# Side-chain substitutions in a minibinder against a stage 0 sporulation protein A homolog

The starting design was a helical minibinder of 65 residues, placed with its first two helices and their connecting loop against a stage 0 sporulation protein A homolog from the Terrabacteria group. The structures and effects on binding described here are a prediction model's presumably reasonable estimates, and none was measured.

Target sequence: MSCIKVLIVDDVTETRANLKRLLQLEPDIKVIGEAANGEEAIRQAEDLRPDVVLMDINMPVMNGLRASEAITLAYPAISIIILSVQGEPEYLERARLAGARDFLTKPFTIDELVKAIRQAYNPEKKHEKSWTAASDYGFA

Starting design: SLEDDREIIKAVEEYLKKKGLLFGDPKSQKIISKVLDIFEEGKGSKSPKEIKEEVIKLLKEELNQ

Structure prediction before any mutation:
Amino acid sequence: MSCIKVLIVDDVTETRANLKRLLQLEPDIKVIGEAANGEEAIRQAEDLRPDVVLMDINMPVMNGLRASEAITLAYPAISIIILSVQGEPEYLERARLAGARDFLTKPFTIDELVKAIRQAYNPEKKHEKSWTAASDYGFA
Amino acid sequence: SLEDDREIIKAVEEYLKKKGLLFGDPKSQKIISKVLDIFEEGKGSKSPKEIKEEVIKLLKEELNQ
Repeated sequence: MSCIKVLIVDDVTETRANLKRLLQLEPDIKVIGEAANGEEAIRQAEDLRPDVVLMDINMPVMNGLRASEAITLAYPAISIIILSVQGEPEYLERARLAGARDFLTKPFTIDELVKAIRQAYNPEKKHEKSWTAASDYGFA
Repeated sequence: SLEDDREIIKAVEEYLKKKGLLFGDPKSQKIISKVLDIFEEGKGSKSPKEIKEEVIKLLKEELNQ
């Protein structure tokens, strides 16, 4: 069984290292890359073509959202999950418009994250595109 | 085993949430990092029970219990 290929984007080294170690406790998940900012995230997504990107957006929120938009536009098969301490409706709407497949507000458990990764990866739904993402781009 | 490690992590996360320590908080991240160190240091040499006991001891020390 092939593993779900994950790219982790987080500007805090310790947090990123912990996420990688936690995710690799799962037999079906492999972290294939890391990025510390949105610019690196775009480059790594292009180079590595992950199945799922974990985009941790802290202040400034706009760097992660812009990277999410760029990745979604260029590589629609990549599923983006936004991780944020900010649960305000404005950020949720911005994440949805950027094409994110899911949005997790901190705090969350590793189980919640793993479930989100597996849901975002679902091979059958990849072909259909997210209903939200399709409507965000004006597609019917 | 990785399954045993996952169960211990779930318990640690639930405990940290009860203490008001949020994922992303620097103190929580240090505790999680030390728990993961215990897993790696015990790999192939310690039973799940021994690892659990070390994690409990760590939590008591870090949270002043």

On the binder's first helix, Arg6 reached target Leu25 and Glu26, Ile9 lay against target Leu22, Lys10 met target Asp111, and Glu13 hydrogen-bonded to the backbone of target Ile110. In the loop, binder Leu22 rested on target Pro107, and binder Phe23 sat among target Leu19, Leu22 and Phe108. Along the binder's second helix, Gln29, Ile32 and Leu36 followed target Thr15, Asn18, Arg21 and Leu22, while binder Asp37 and Glu40 both formed salt bridges with that arginine.

Each candidate carried substitutions in the binder and was compared with the current lead, the best design up to that point.

## The helices facing target Asn18 to Glu26

The first candidate changed Ile32 to Asn and Leu36 to Trp, and computed binding went down sharply. Both original side chains had touched target Leu22, with Ile32 also meeting target Asn18 and Leu36 target Arg21. The variant could not be placed reliably, so its contacts were unknown. A polar amide and a bulky indole may together have disrupted a closely fitted nonpolar patch.

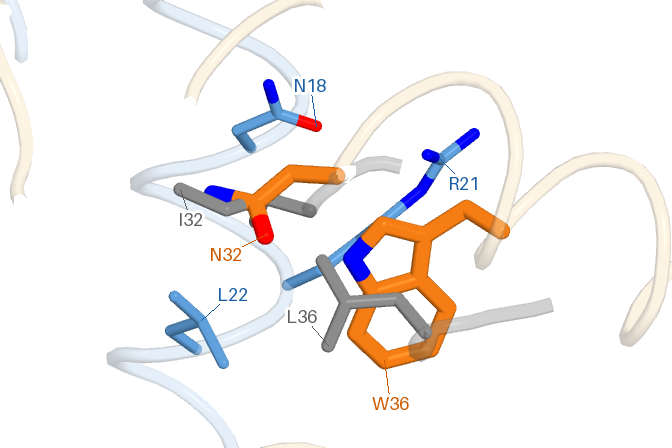
Leu36 to Trp and Ile32 to Asn near target Asn18, Arg21 and Leu22, with old side chains in gray, new ones in orange and target residues in blue. These views use one predicted model apiece and draw its polar contacts as dashes; the description keeps to bonds found in a majority of the models.

Changing Leu2 to Phe and Glu40 to Gln was predicted to be harmless but brought no gain, and the starting design remained the current lead. Near the start of the first helix, the phenyl ring lay against target Leu25, which leucine had only grazed. The neutral Gln40 gave up the salt bridge to target Arg21. These effects may have cancelled, or both may have been small.

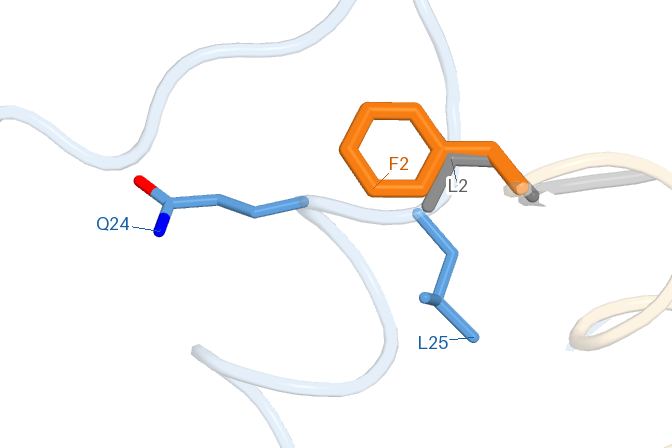
Leu2 to Phe beside target Gln24 and Leu25.

With Leu2 to Ile and Phe23 to Lys, computed binding stayed about level, and neither was kept. Ile2 remained at the fringe of target Leu25. Lys23 left the hydrophobic site that phenylalanine had occupied and merely brushed target Val85, while binder Arg6 stopped packing against target Leu25. The contacts did not explain why these losses cost so little.

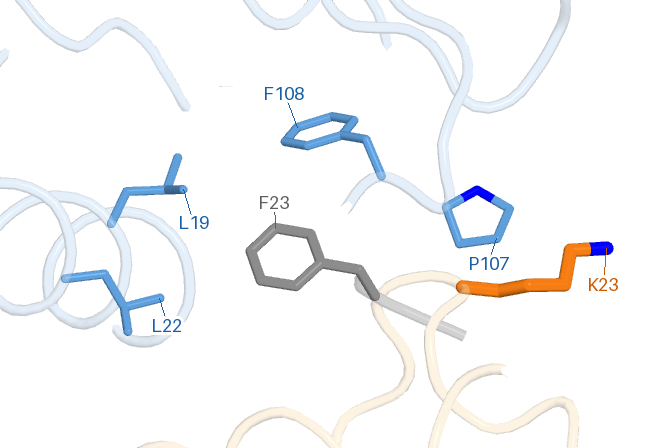
Phe23 to Lys with target Leu19, Leu22, Pro107 and Phe108.

The pairing of Arg6 to Trp with Ile32 to Val was predicted to be harmful. Arginine had supplied a salt bridge to target Glu26 and a hydrogen bond to the backbone of target Leu25, whereas tryptophan lay against target Asp111. The shorter Val32 kept target Asn18 but no longer reached target Leu22. Binder Glu13 and Phe23 also lost some packing, suggesting that the disturbance spread beyond the substituted sites.

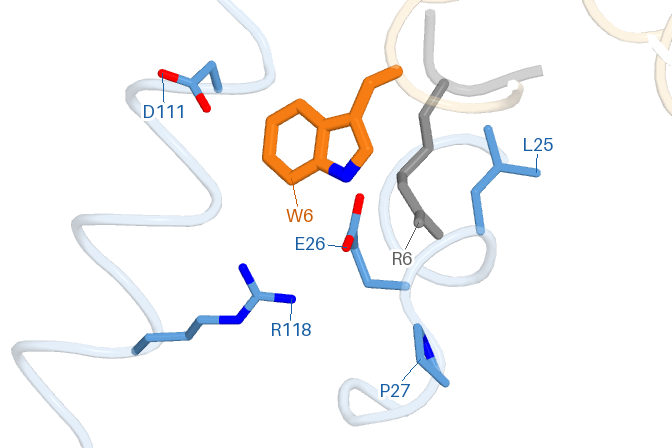
Arg6 to Trp among target Leu25, Glu26, Pro27, Asp111 and Arg118.

## The connecting loop and the adjoining helices

When binder Leu22 was changed to Asp and Leu36 to Tyr, computed binding went far down. No dependable bound arrangement emerged. The leucines had covered target Pro107 from the loop and target Arg21 and Leu22 from the second helix. Burying a carboxylate or a hydroxyl without a polar partner is costly, so either substitution could have been responsible.

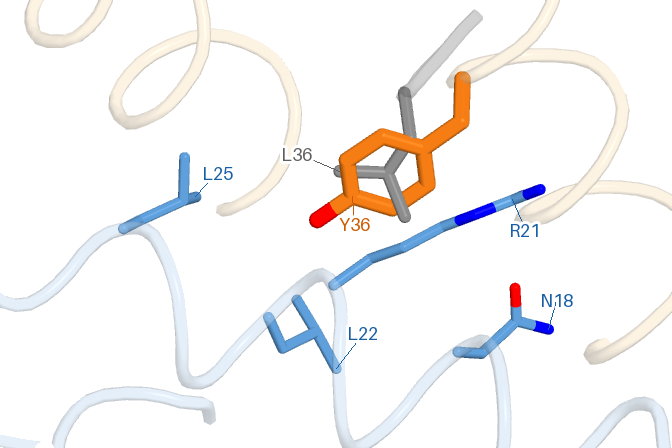
Leu36 to Tyr near target Asn18, Arg21, Leu22 and Leu25.

Changing binder Leu22 to Met and Gln29 to Glu raised computed binding, and this candidate became the current lead. Methionine retained target Pro107 and extended to target Phe108, plausibly because its unbranched chain reaches further while remaining nonpolar. Glu29 exchanged a side-chain hydrogen bond to target Asn18 for one to target Thr15, whose hydroxyl suits a carboxylate, and kept the backbone hydrogen bond with Asn18. Binder Ile32 lost its contact with that asparagine. The gain could not be assigned to either substitution alone.

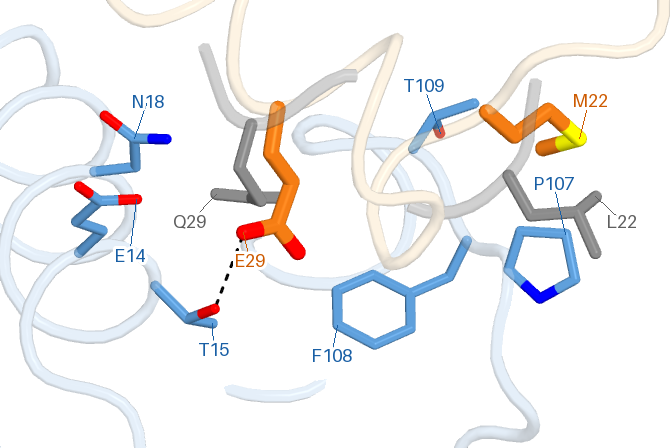
Binder Gln29 to Glu and Leu22 to Met with target Glu14, Thr15, Asn18, Pro107, Phe108 and Thr109.

A candidate carrying Leu2 to Arg and Leu36 to Phe left computed binding essentially unchanged and was set aside. Arg2 lost the contact that leucine made with target Leu25 in the current lead, and Phe36 lay across target Asn18, Arg21 and Leu22. The binder shifted, so that its Ile9 moved from target Leu22 to target Arg21 and Leu25. Binder Arg6 gained a hydrogen bond to the backbone of target Gln24 as binder Glu13 lost its bond to target Ile110, apparently an even trade.

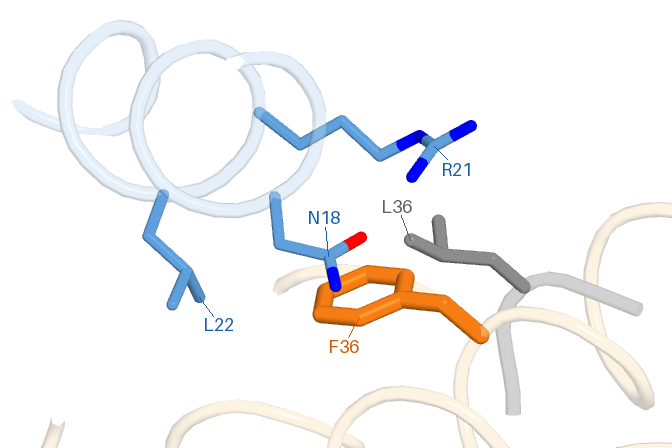
Leu36 to Phe near target Asn18, Arg21 and Leu22, with the old binder superimposed on the new pose.

Glu29 to Leu together with Leu36 to Asp was predicted to be very harmful. The binder's position became uncertain, leaving only the former contacts as a guide. A leucine side chain could not replace the hydrogen bond to target Thr15, and aspartate would bring a charge beside target Leu22. Any attraction to target Arg21 was presumably too little to compensate.

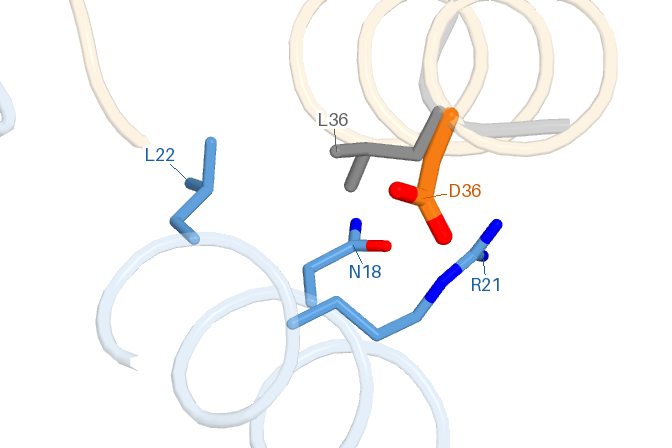
Leu36 to Asp near target Asn18, Arg21 and Leu22, with the variant superimposed on the earlier design's pose.

Ile32 to Val and Asp37 to Tyr, both in the second helix, sent computed binding steeply down. No trustworthy placement was obtained. Valine shortened the side chain that had reached target Leu22, and tyrosine removed a charge paired with target Arg21. Both candidates containing Val32 had lowered computed binding, but each carried a second substitution, so valine's part remained unresolved.

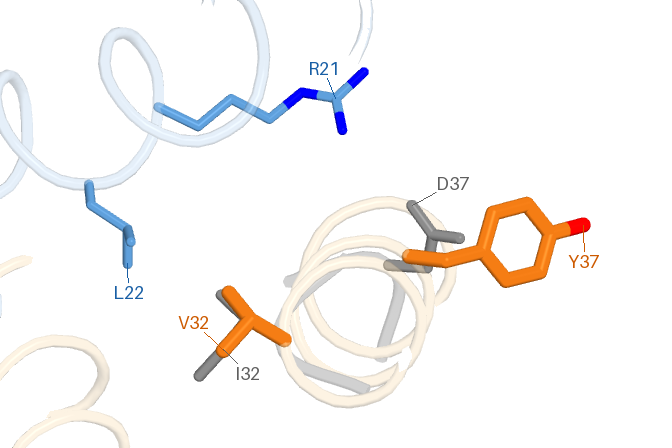
Ile32 to Val and Asp37 to Tyr beside target Arg21 and Leu22.

The next candidate combined Asp5 to Met, Ile9 to Tyr, Phe23 to Trp and Asp37 to Glu, and it was predicted to be strongly harmful. Met5, like the aspartate, scarcely reached target Leu25, while Tyr9 kept target Leu22 and added target Ile110. Trp23 retained the neighbours of phenylalanine but lost the main-chain hydrogen bond to target Phe108 present in the current lead. Glu37 kept its charge yet lost the salt bridge to target Arg21. Binder Arg6 regained its pairing with target Glu26, but it and binder Leu36 each lost a backbone hydrogen bond. The added bulk may have pushed polar groups out of alignment.

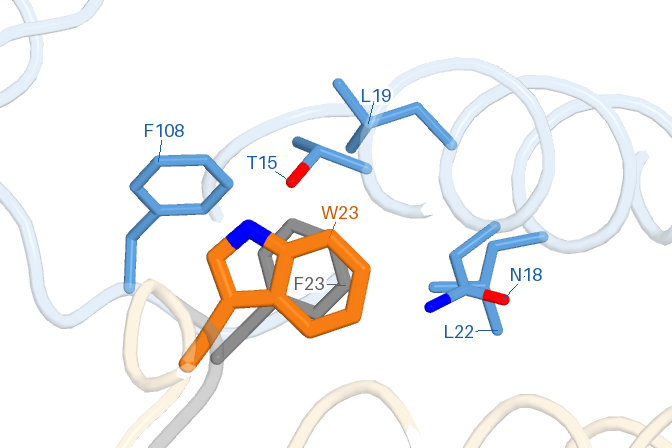
Phe23 to Trp among target Thr15, Asn18, Leu19, Leu22 and Phe108.

## The nonpolar surface around target Leu25, Pro107 and Ile110

With Asp25 to Met and Leu36 to Phe, computed binding went up, and both substitutions entered the current lead. In the loop, aspartate had made no lasting contact, whereas methionine settled against the ring of target Pro107. Phe36 lost the backbone hydrogen bond to target Arg21 but covered target Arg21, Leu22 and now Leu25, which binder Ile9 also reached. Binder Arg6 traded its hydrogen bond to target Leu25 for a salt bridge to target Glu26, although it approached the like charge of target Arg118. Broader nonpolar coverage was a likely explanation. Since Phe36 had brought no gain alongside Arg2, it could not be credited on its own.

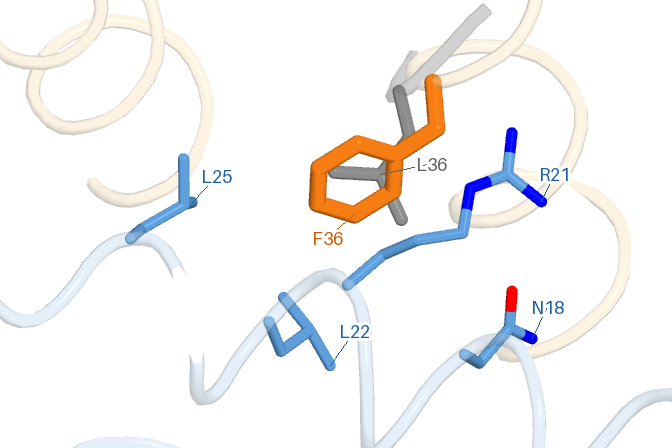
Leu36 to Phe with target Asn18, Arg21, Leu22 and Leu25.

The combination of Leu2 to Arg, Lys17 to Leu, Ser28 to Ala and Ile32 to Phe was predicted to be helpful and became the current lead. Arg2 maintained packing against target Leu25, Leu17 stayed marginal to target Thr109, and Ala28, like the serine, made no regular contact. Phe32 changed partners, leaving target Asn18 and Leu22 for target Ile110. Meanwhile, binder Ile9 lost target Leu22 and binder Phe23 lost target Thr15. The ring's new hydrophobic contact and alanine's preference for helices may have contributed, although neither was tested separately.

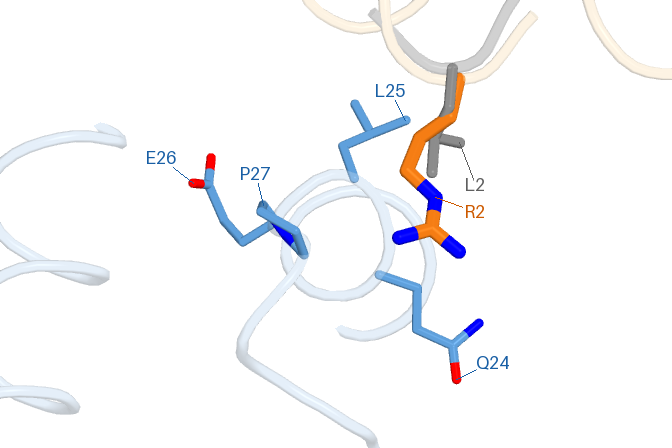
Leu2 to Arg beside target Gln24, Leu25, Glu26 and Pro27.

After Arg2 to Phe, Phe23 to Ile, Met25 to Gln and Glu29 to Asn, computed binding went down. Phe2 only skimmed target Leu25. Ile23 kept target Asn18 and Leu19 but lost target Leu22 and Phe108, including the main-chain hydrogen bond, and the polar Gln25 left target Pro107. Asn29 preserved the hydrogen bonds to target Thr15 and Asn18. Binder Phe32 also lost target Ile110, and new contacts, such as binder Met22 with target Lys106, seemed not to offset the thinner packing around the loop.

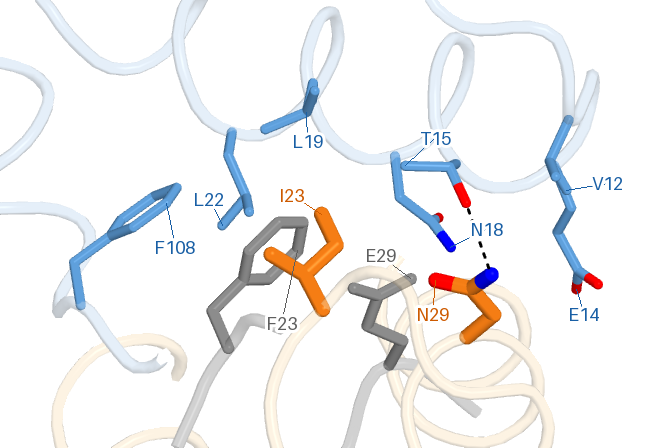
Phe23 to Ile and Glu29 to Asn with target Glu14, Thr15, Asn18, Leu19, Leu22 and Phe108.

## The charged rim and outer surface

Lys10 to Met with Lys30 to Arg made no appreciable difference to computed binding, and the current lead was retained. Met10 lost the salt bridge that lysine now formed with target Asp111 and found no stable replacement. Position 30, in the second helix, hardly reached target Glu14 with either side chain. The ion pair probably contributed little, as is common where water competes for the charges.

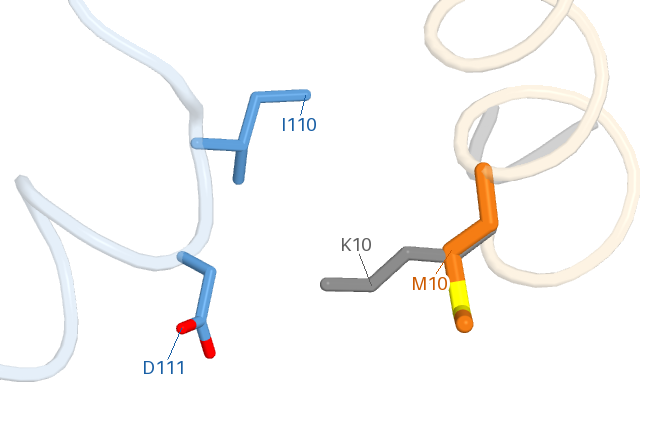
Lys10 to Met beside target Ile110 and Asp111.

Changing Lys30 to Arg and Lys52 to Arg was predicted to be neutral, and the pair was not adopted. Arg30 again only grazed target Glu14, and position 52, in the third helix, had no persistent target contact before or after. Both substitutions preserved charge outside the main interface, which likely explained the result.

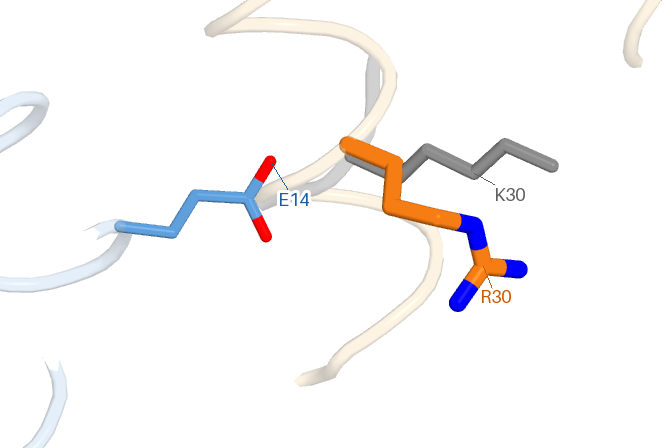
Lys30 to Arg near target Glu14.

For Glu3 to Ala and Glu50 to Gln, computed binding held steady, so the current lead stood. Neither position, in the first and third helices respectively, engaged the target consistently in either form. Removing these negative charges appeared to matter little, even though binder Met22 lost a contact with target Thr109.

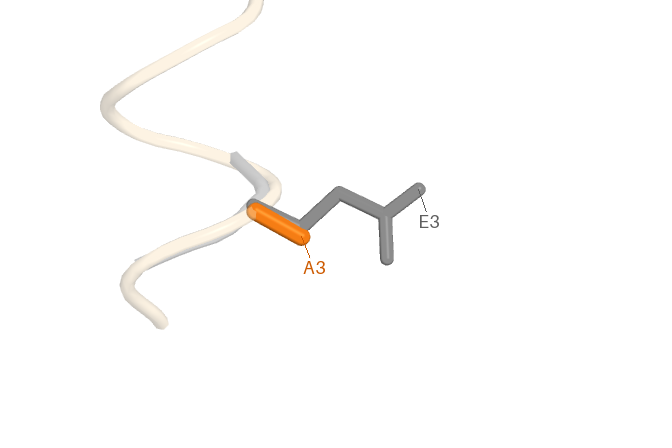
Glu3 to Ala, with no target residue close enough to be drawn.

Glu3 to Ala combined with Lys10 to Met was predicted to be harmless, without displacing the current lead. This time methionine lay against target Ile110 in place of lysine's salt bridge to target Asp111. The result supported the inference that this ion pair was dispensable.

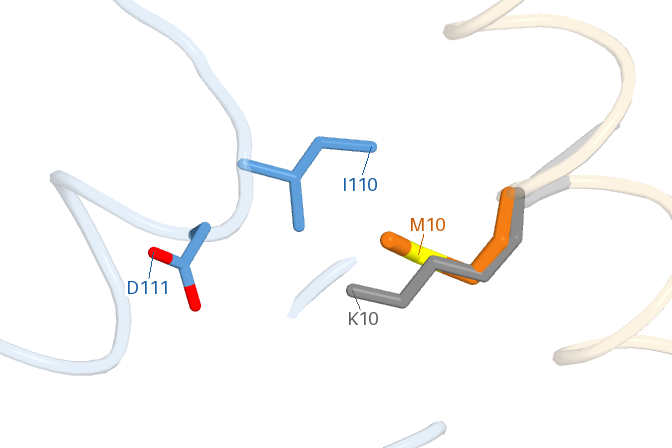
Lys10 to Met with target Ile110 and Asp111.

## The interface as a whole

The best design was the candidate that introduced Leu2 to Arg, Lys17 to Leu, Ser28 to Ala and Ile32 to Phe, having inherited Leu22 to Met, Gln29 to Glu, Asp25 to Met and Leu36 to Phe. Its computed binding was far above that of the starting design, and its interface was predicted with confidence.

Final design: SREDDREIIKAVEEYLLKKGLMFGMPKAEKIFSKVFDIFEEGKGSKSPKEIKEEVIKLLKEELNQ

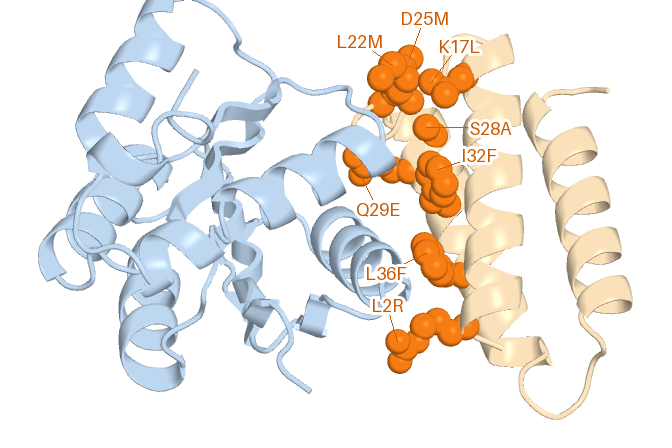
The final complex, with the target in pale blue, the binder in pale orange and side chains that differ from the start as orange spheres.

Against this target, the predictions favored broad nonpolar coverage from the binder's loop and second helix, although the evidence always came from combined substitutions. In the loop, they favored methionines at positions 22 and 25 over target Pro107, with binder Phe23 among target Leu19, Leu22 and Phe108. Isoleucine and tryptophan at position 23 accompanied lower computed binding, but lysine was tolerated in the starting design, so the ring was not shown to be essential. In the second helix, they favored phenylalanine at position 32 against target Ile110 and at position 36 across target Arg21, Leu22 and Leu25.

Polar contacts bordered this patch in the favored design: binder Arg6 with target Glu26, binder Glu13 with the backbone of target Ile110, binder Glu29 and Ser33 with target Glu14, Thr15 and Asn18, and binder Glu40 with target Arg21. Binder positions 2, 3, 10, 30, 40, 50 and 52 each tolerated some change. The predictions disfavored combinations that placed aspartate at binder position 22 or 36, tyrosine or tryptophan at 36, or valine or asparagine at 32, as well as those that replaced binder Arg6 or Asp37.